# Side-chain recognition of a colicin-like immunity protein from Amycolatopsis

Target, the self-protective colicin-like immunity protein of Amycolatopsis (possibly one domain of it): MAPGLAEQVELIRRLVAGDLGPEEFAGRWLAARRRALEAGERVPLPLERLLDEVFFAVEDYVPQPELRDPGELSGPQLVERVRAVAGRVEEYVRHVSPGGDRGGAEAPSA

Starting minibinder: MDVIELAKELVKEMKAILEYLKKEGLDEDSKIEIKRAIYESYLEIKDEIEKMSNGKEKRKALREVRKLYRKFFKEFNEVLQ

Modelled complex:
Amino acid sequence: MAPGLAEQVELIRRLVAGDLGPEEFAGRWLAARRRALEAGERVPLPLERLLDEVFFAVEDYVPQPELRDPGELSGPQLVERVRAVAGRVEEYVRHVSPGGDRGGAEAPSA
Amino acid sequence: MDVIELAKELVKEMKAILEYLKKEGLDEDSKIEIKRAIYESYLEIKDEIEKMSNGKEKRKALREVRKLYRKFFKEFNEVLQ
Repeated sequence: MAPGLAEQVELIRRLVAGDLGPEEFAGRWLAARRRALEAGERVPLPLERLLDEVFFAVEDYVPQPELRDPGELSGPQLVERVRAVAGRVEEYVRHVSPGGDRGGAEAPSA
Repeated sequence: MDVIELAKELVKEMKAILEYLKKEGLDEDSKIEIKRAIYESYLEIKDEIEKMSNGKEKRKALREVRKLYRKFFKEFNEVLQ
């Protein structure tokens, strides 16, 4: 997996796990996406569509309640939007890079 | 030029390109490259907006551009299916 894409996925995992706050996630995730684009990383369309959902959730996120318009997201709402996508991201990543991780486990039988 | 007007012109041009491409039948690699170009154009517009010193104008511009590009991304994703 390309480095910028890997970073985007890792940041999603940390947000969903509660290891990263939504405001820090928003900044770091957008930076990782920009770096991936500038490096010319190629993202398969199925995964890119999932990352679109994350991207626009981050773009709709306004941390200050007094600045937020209807339809814009609070921190908890951003987390919920990303969580809704994260399972599908993990499914895609698992199917694309299954190799060494499945060597001795019963997971391949599932 | 107003950054909102620039964004509208870019989306209009990209929609014209999309109509042309619907006739050609692109492979997956070409679809990926075009999607990336659309993202790059959005980020360039955001970079221009980030140069604005007025916070209210900046937020308004970001909302307008976001609405415009979200609609376009939805249309583009439908064409690719």

All structures and binding effects described here were computed, and however reasonable they look, they are predictions rather than measurements.

## 1. K31I

The mutation K31I, in the binder's second helix, left predicted binding about the same. Isoleucine rested against target L45, as lysine had, although binder K35 stopped packing against target E48. A leucine offers only hydrocarbon surface, so the lysine had probably contributed through its carbon chain, which isoleucine could replace. The starting design was retained.

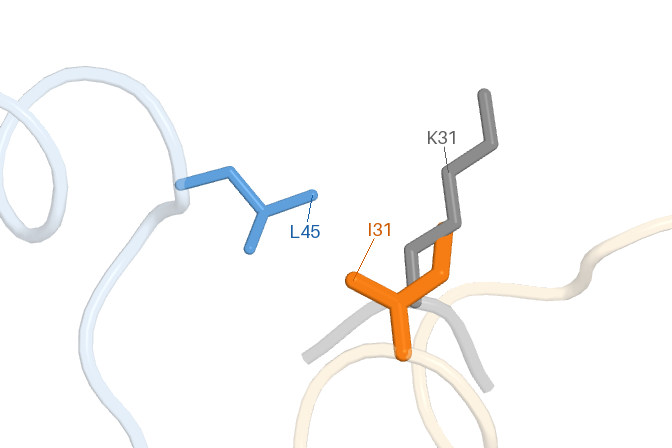
K31I beside target L45, with the old side chain in gray, the new one in orange and the target in blue. These views use one predicted model apiece and draw its polar contacts as dashes; the text goes by what most predictions agree on, which may be fewer bonds.

## 2. E33A and Q81S

Combining E33A with Q81S made no appreciable difference to the calculation. Neither glutamate nor alanine at binder position 33, in the second helix, held a steady contact with the target. At the binder's terminus, serine only grazed target R49, as glutamine had. Binder K31 lost its contact with target L45, apparently at little cost. Neither mutation was kept.

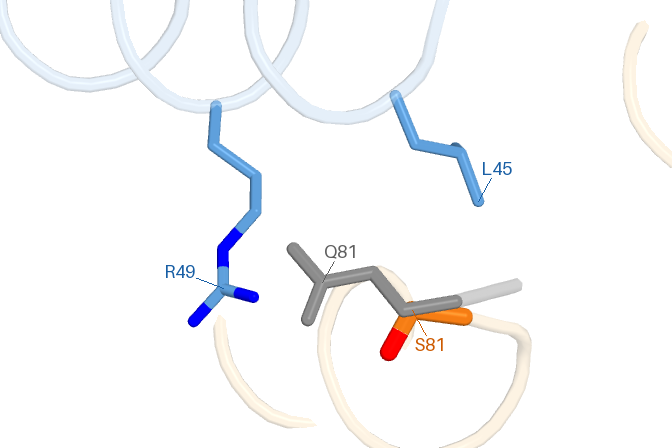
Q81S with target L45 and R49, the old binder superimposed on the new pose.

## 3. D47L and R66N

D47L together with R66N produced a predicted loss, and the variant was set aside. Binder position 47 had no steady partner before or after. From the third helix, however, binder R66 had packed against target F56, E59 and D60, hydrogen-bonded to the E59 backbone and formed salt bridges with D60 and E72. Short, neutral asparagine preserved only the backbone bond. Removing a positive charge from this acidic patch was the likelier cause, though the two mutations were not separated.

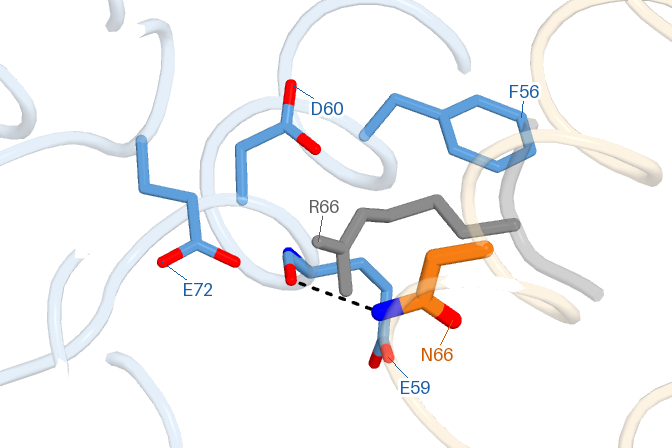
R66N with target F56, E59, D60 and E72.

## 4. N77Q

N77Q, near the end of the third helix, was neutral in the calculation and was not adopted. The longer amide kept the hydrogen bond to target D52 but gave up packing against target R49. Elsewhere, binder E40 met target L37, and binder R63 gained a salt bridge to target E72. These exchanges seemed to balance out.

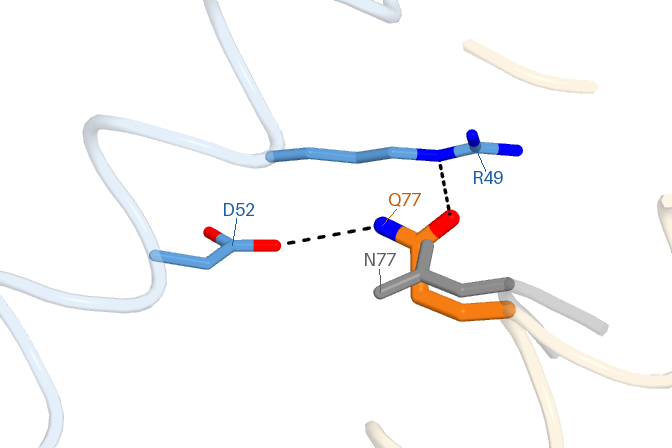
N77Q with target R49 and D52.

## 5. K31Y and K35N

Predicted binding held level with K31Y and K35N, so the starting design remained the best so far. Tyrosine took over the contact with target L45. One helical turn along, binder K35 had packed against target E48 and formed a salt bridge with D52, whereas asparagine hydrogen-bonded to both acids. Binder N77 lost its own bond to target D52, while a few contacts appeared elsewhere. A neutral hydrogen-bond donor seemed an adequate substitute for the charge at position 35.

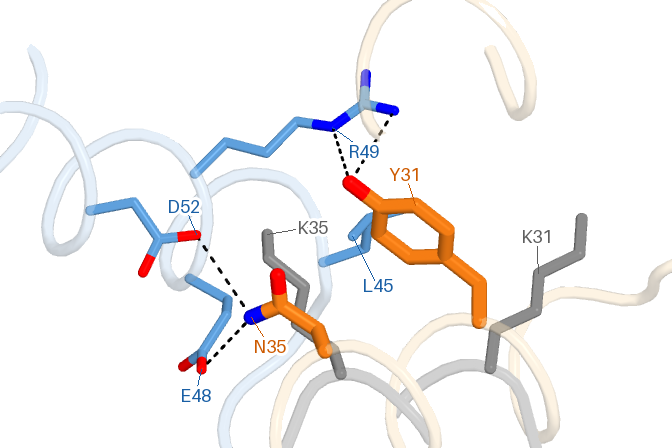
K35N and K31Y with target L45, E48, R49 and D52.

## 6. R36K and R63H

The calculation disfavored the pairing of R36K and R63H, and both were dropped. Binder R36 had only brushed target L37 and G40, and its replacement packed against E38. Binder R63, in the third helix, had both packed against and formed a salt bridge with D69 in a target loop. Histidine, shorter and mostly uncharged, found no steady partner. That missing ion pair offered a plausible explanation, but binder K31 also left target L45, and neither mutation was tested alone.

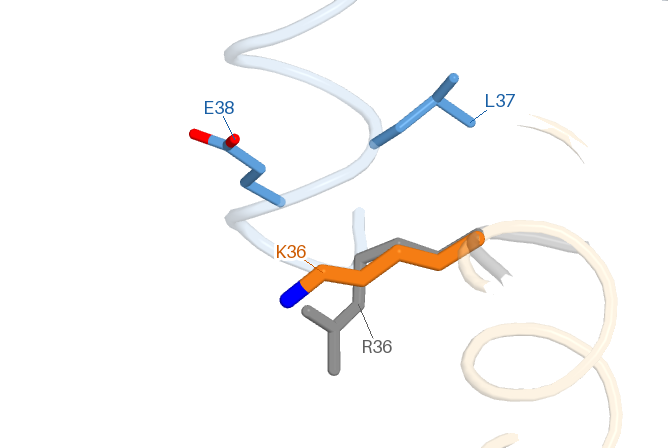
R36K with target L37 and E38, the old binder overlaid on the new pose.

## 7. D47Y and R66Q

A predicted loss followed D47Y and R66Q, which were likewise discarded. The complex could not be modelled with confidence, so no new contacts could be assigned. Glutamine lacks the charge with which binder R66 had engaged target D60 and E72, consistent with the asparagine result. Both variants also altered binder D47, however, leaving the cause uncertain.

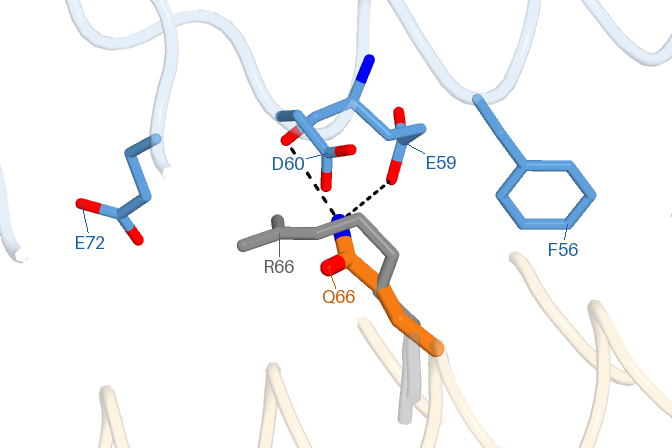
R66Q with target F56, E59, D60 and E72.

## 8. Y39A and R59Q

The variant carrying Y39A and R59Q showed no clear predicted change and was not pursued. Binder Y39, in the second helix, had lain against target R33, L37 and F55, of which alanine reached only L37. Binder R59 had packed against target L67, which glutamine scarcely touched. New bonds from binder R63 to the target's L67 backbone and E72 may have compensated. Even so, a well-packed aromatic ring had proved dispensable in this setting.

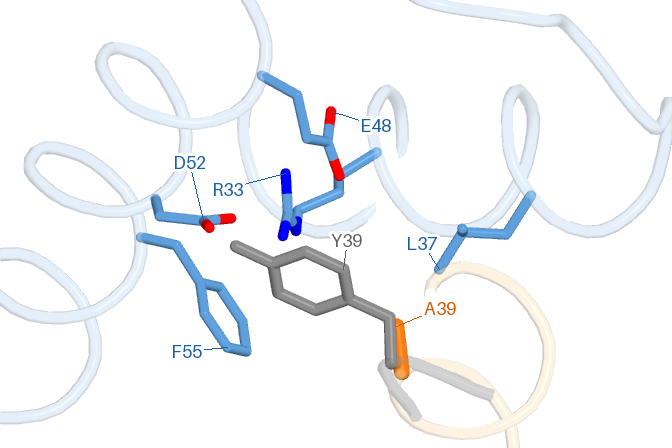
Y39A with target R33, L37, E48, D52 and F55.

## 9. K35H

The single mutation K35H brought a large predicted gain and gave a new best design so far. Histidine kept the packing against target E48 and replaced lysine's salt bridge to D52 with hydrogen bonds to both acids. Asparagine had made such bonds without benefit, albeit alongside K31Y, so hydrogen bonding alone was probably not the explanation. The imidazole ring may have succeeded by combining donors with a flat, rigid packing surface, at less cost in lost flexibility than lysine.

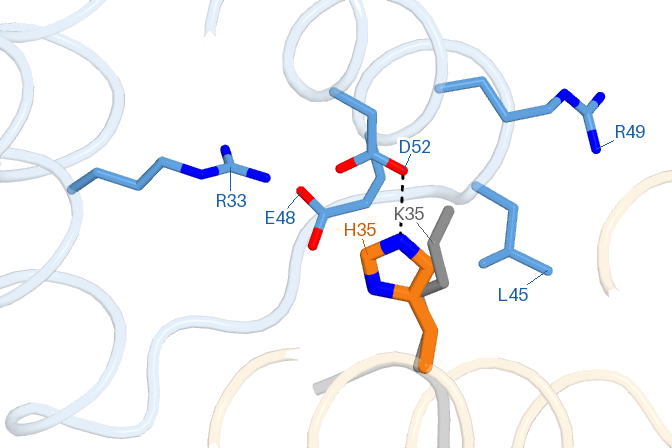
K35H with target R33, L45, E48, R49 and D52.

## 10. Y42F and N77L

Added to the H35 design, Y42F and N77L gave neither a predicted gain nor a loss, and were not kept. At binder position 42, phenylalanine still packed against target F55 and E59 but lacked the hydroxyl that had bonded to E59. Leucine lay against target R49, as asparagine had. Binder Y39 also lost a hydrogen bond to target R33. These polar contacts appeared to matter little, perhaps because water could satisfy the same groups.

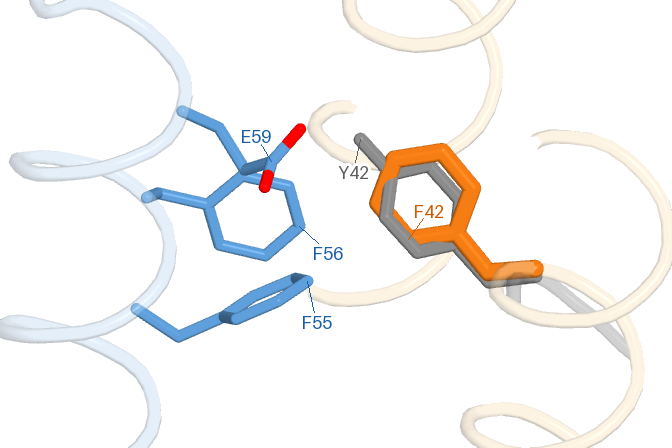
Y42F with target F55, F56 and E59.

## 11. E28L

E28L was strongly disfavored by the calculation and was rejected. Binder E28, early in the second helix, had made only glancing contact with target L45, and leucine made no steady contact at all. Binder N77 also lost its packing against target R49. These small changes did not explain so large an effect. An acidic residue near a helix's amino end can stabilize it, but such a role here remained conjecture.

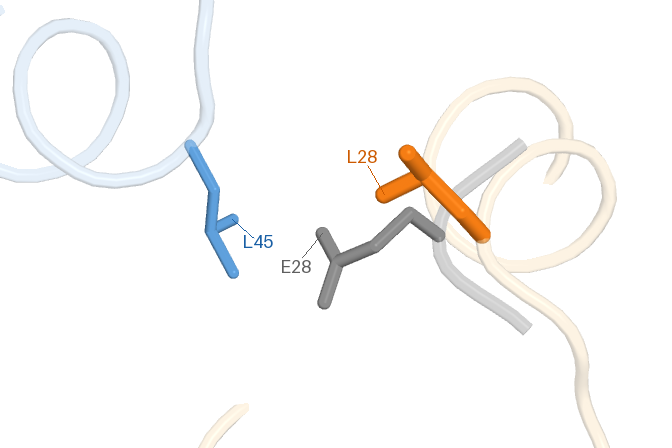
E28L near target L45.

## 12. H35E and Y39W

H35E combined with Y39W caused a large predicted loss, so the binder kept H35 and Y39. Glutamate still packed against target E48, but it put a negative charge beside both E48 and D52, where histidine had formed hydrogen bonds. Tryptophan extended the tyrosine's packing to target D52 and F56 and hydrogen-bonded to both acids in place of R33. Repulsion among the carboxylates probably outweighed this broader contact, although the bulkier ring could have contributed to the loss.

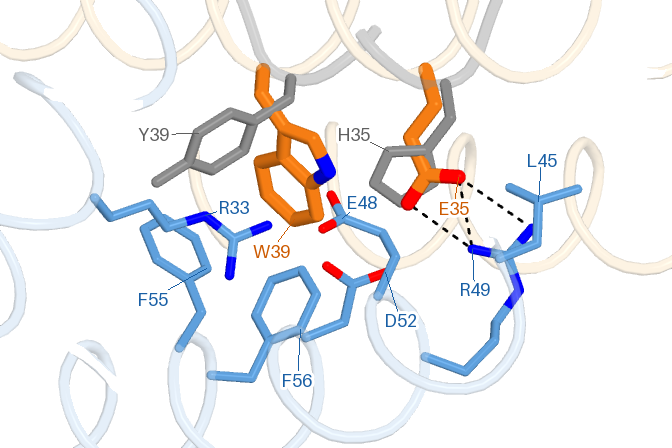
Y39W and H35E with target R33, L45, E48, R49, D52, F55 and F56.

## 13. K31E and D47Q

With K31E and D47Q the calculation returned a loss, and neither was carried forward. Glutamate maintained lysine's contact with target L45 while reversing the charge. In the H35 design, binder D47 had formed a salt bridge with target R34, and glutamine found no steady partner. Either the broken bridge or an acid at position 31, where uncharged replacements had been tolerated, could have been responsible.

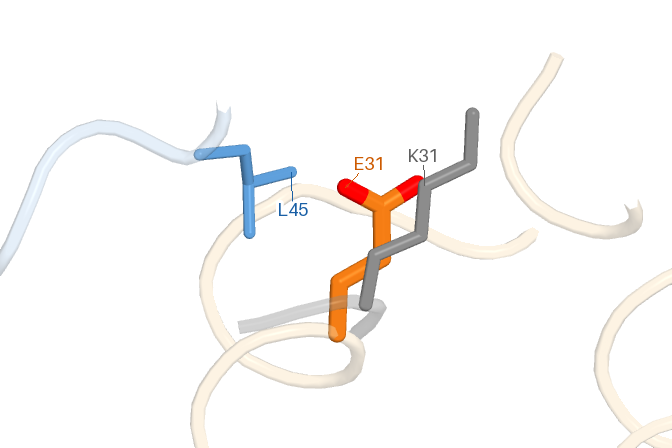
K31E beside target L45.

## 14. L43W and N77Y

L43W and N77Y together yielded a large predicted gain, and this variant became the best design so far. In the second helix, leucine had touched only target R34, whereas tryptophan spread across R33, R34 and L37. A broad indole suits both leucine and the long side chains of arginines. In the third helix, tyrosine retained asparagine's packing against target R49 and added hydrogen bonds to the R49 backbone and to D52. Glutamine and leucine had each supplied only part of this combination.

Binder H35 and F73 now also packed against target D52, while H35 lost its hydrogen bond to target E48. Both new rings plausibly helped, but their shares could not be separated.

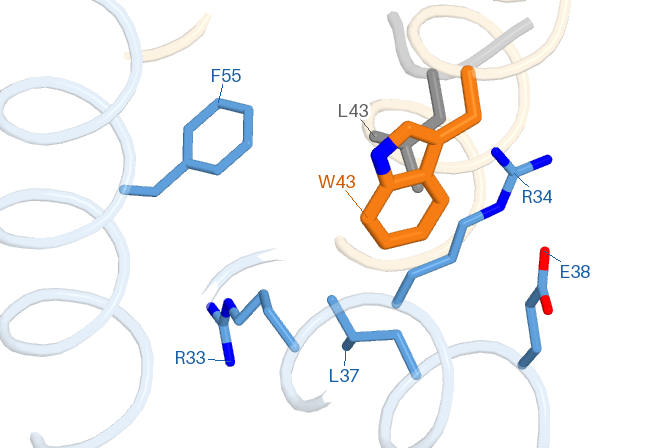
L43W with target R33, R34, L37, E38 and F55.

## 15. I32H and R70K

The calculation favored I32H with R70K, and both joined the best design so far. Binder I32 had packed against target L45. Histidine kept that contact, added packing against R42 and hydrogen-bonded to the backbone of V43, in a target loop whose main chain offered a polar partner that isoleucine could not use. Lysine at binder position 70 reproduced arginine's packing against target F56 and its salt bridge to D60. The contacts pointed to histidine, though no variant isolated its effect.

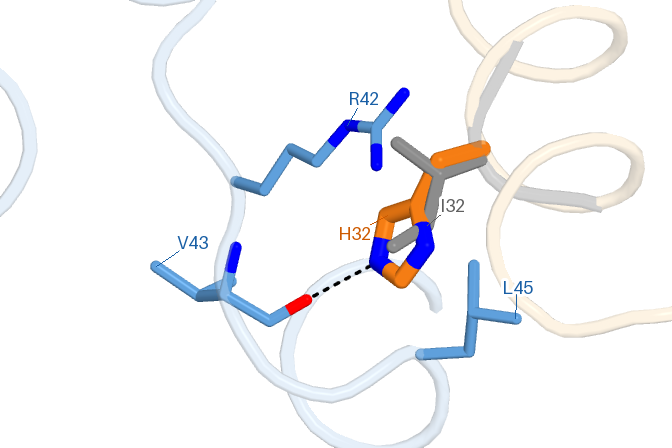
I32H with target R42, V43 and L45.

## 16. E33A and L62R

E33A and L62R left the prediction essentially unchanged and were not retained. Binder E33 had by now acquired a salt bridge to target R42, which alanine removed. Position 62, in the binder's third helix, had no steady target contact as either leucine or arginine. Binder R63 lost its bridge to target E72, while binder R66 gained packing against target F56 and D60. The E33 bridge therefore seemed expendable.

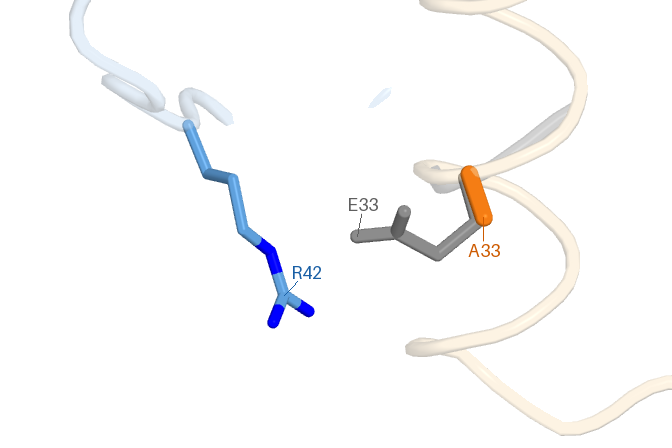
E33A near target R42.

## 17. E28Q and F73Y

Introducing E28Q and F73Y led to a predicted loss, and the variant was abandoned. Glutamine skimmed target L45 as glutamate had, and tyrosine packed against target D52 and F56 as phenylalanine had. Binder Y42 lost contact with target F56, but the contacts gave no clear explanation. Removing the acid at position 28 would fit the E28L result, although an added hydroxyl near target D52 and F56 might also have been costly.

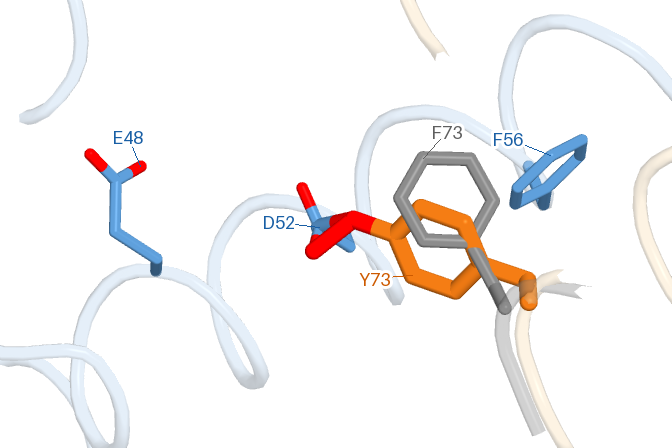
F73Y with target E48, D52 and F56.

## 18. Y42I and L62R

The calculation was indifferent to Y42I with L62R, and neither was adopted. Binder Y42 had packed against target F55, F56 and E59 and hydrogen-bonded to E59, while isoleucine touched only F55. Position 62 again made no steady contact. Binder W43 exchanged target L37 for F55, and binder R66 gained packing against target F56 and D60, so neighboring side chains may have made up for the missing ring.

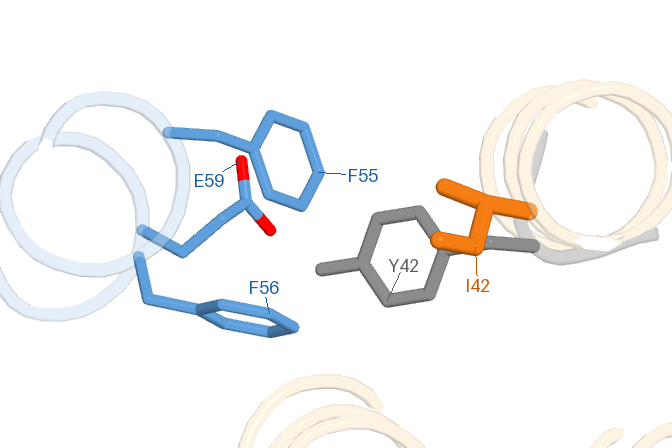
Y42I with target F55, F56 and E59.

## What the predictions favor

The best design overall was variant 15, carrying I32H, K35H, L43W, R70K and N77Y. It showed a large predicted gain over the start, with a confidently modelled interface.

Final sequence: MDVIELAKELVKEMKAILEYLKKEGLDEDSKHEIHRAIYESYWEIKDEIEKMSNGKEKRKALREVRKLYKKFFKEFYEVLQ

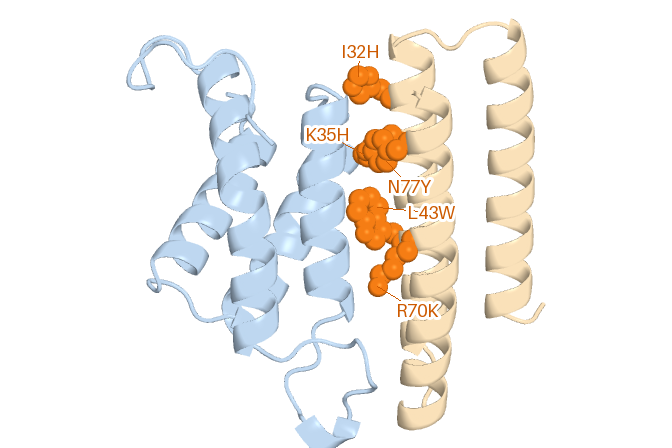
The final complex, with the target in pale blue, the binder in pale orange and the side chains that differ from the start as orange spheres.

The predictions favored rings that could both pack and hydrogen-bond. The clearest case was histidine at binder position 35, facing target E48 and D52. Gains from paired mutations supported tryptophan at 43 against target R34 and L37, tyrosine at 77 against target R49 and D52, and histidine at 32 beside the target's R42–V43 loop.

Along the binder's third helix, they favored long, positive side chains facing target D60, D69 and E72: arginine at 63 and 66, and lysine or arginine at 70. Binder Y39, Y42, Y69 and F73 covered the nonpolar surface around target F55 and F56, although 39 and 42 accepted smaller hydrophobic residues. Positions 33 and 62 were also tolerant, and 31 accepted uncharged side chains against target L45.

The calculations argued against an acid at binder position 35, against removing the charges at 63 and 66, and against replacing E28 despite its meager contact. Changes at D47 and the mutations K31E and F73Y also warranted caution. Of these warnings, only the one for E28 rested on a mutation tested alone.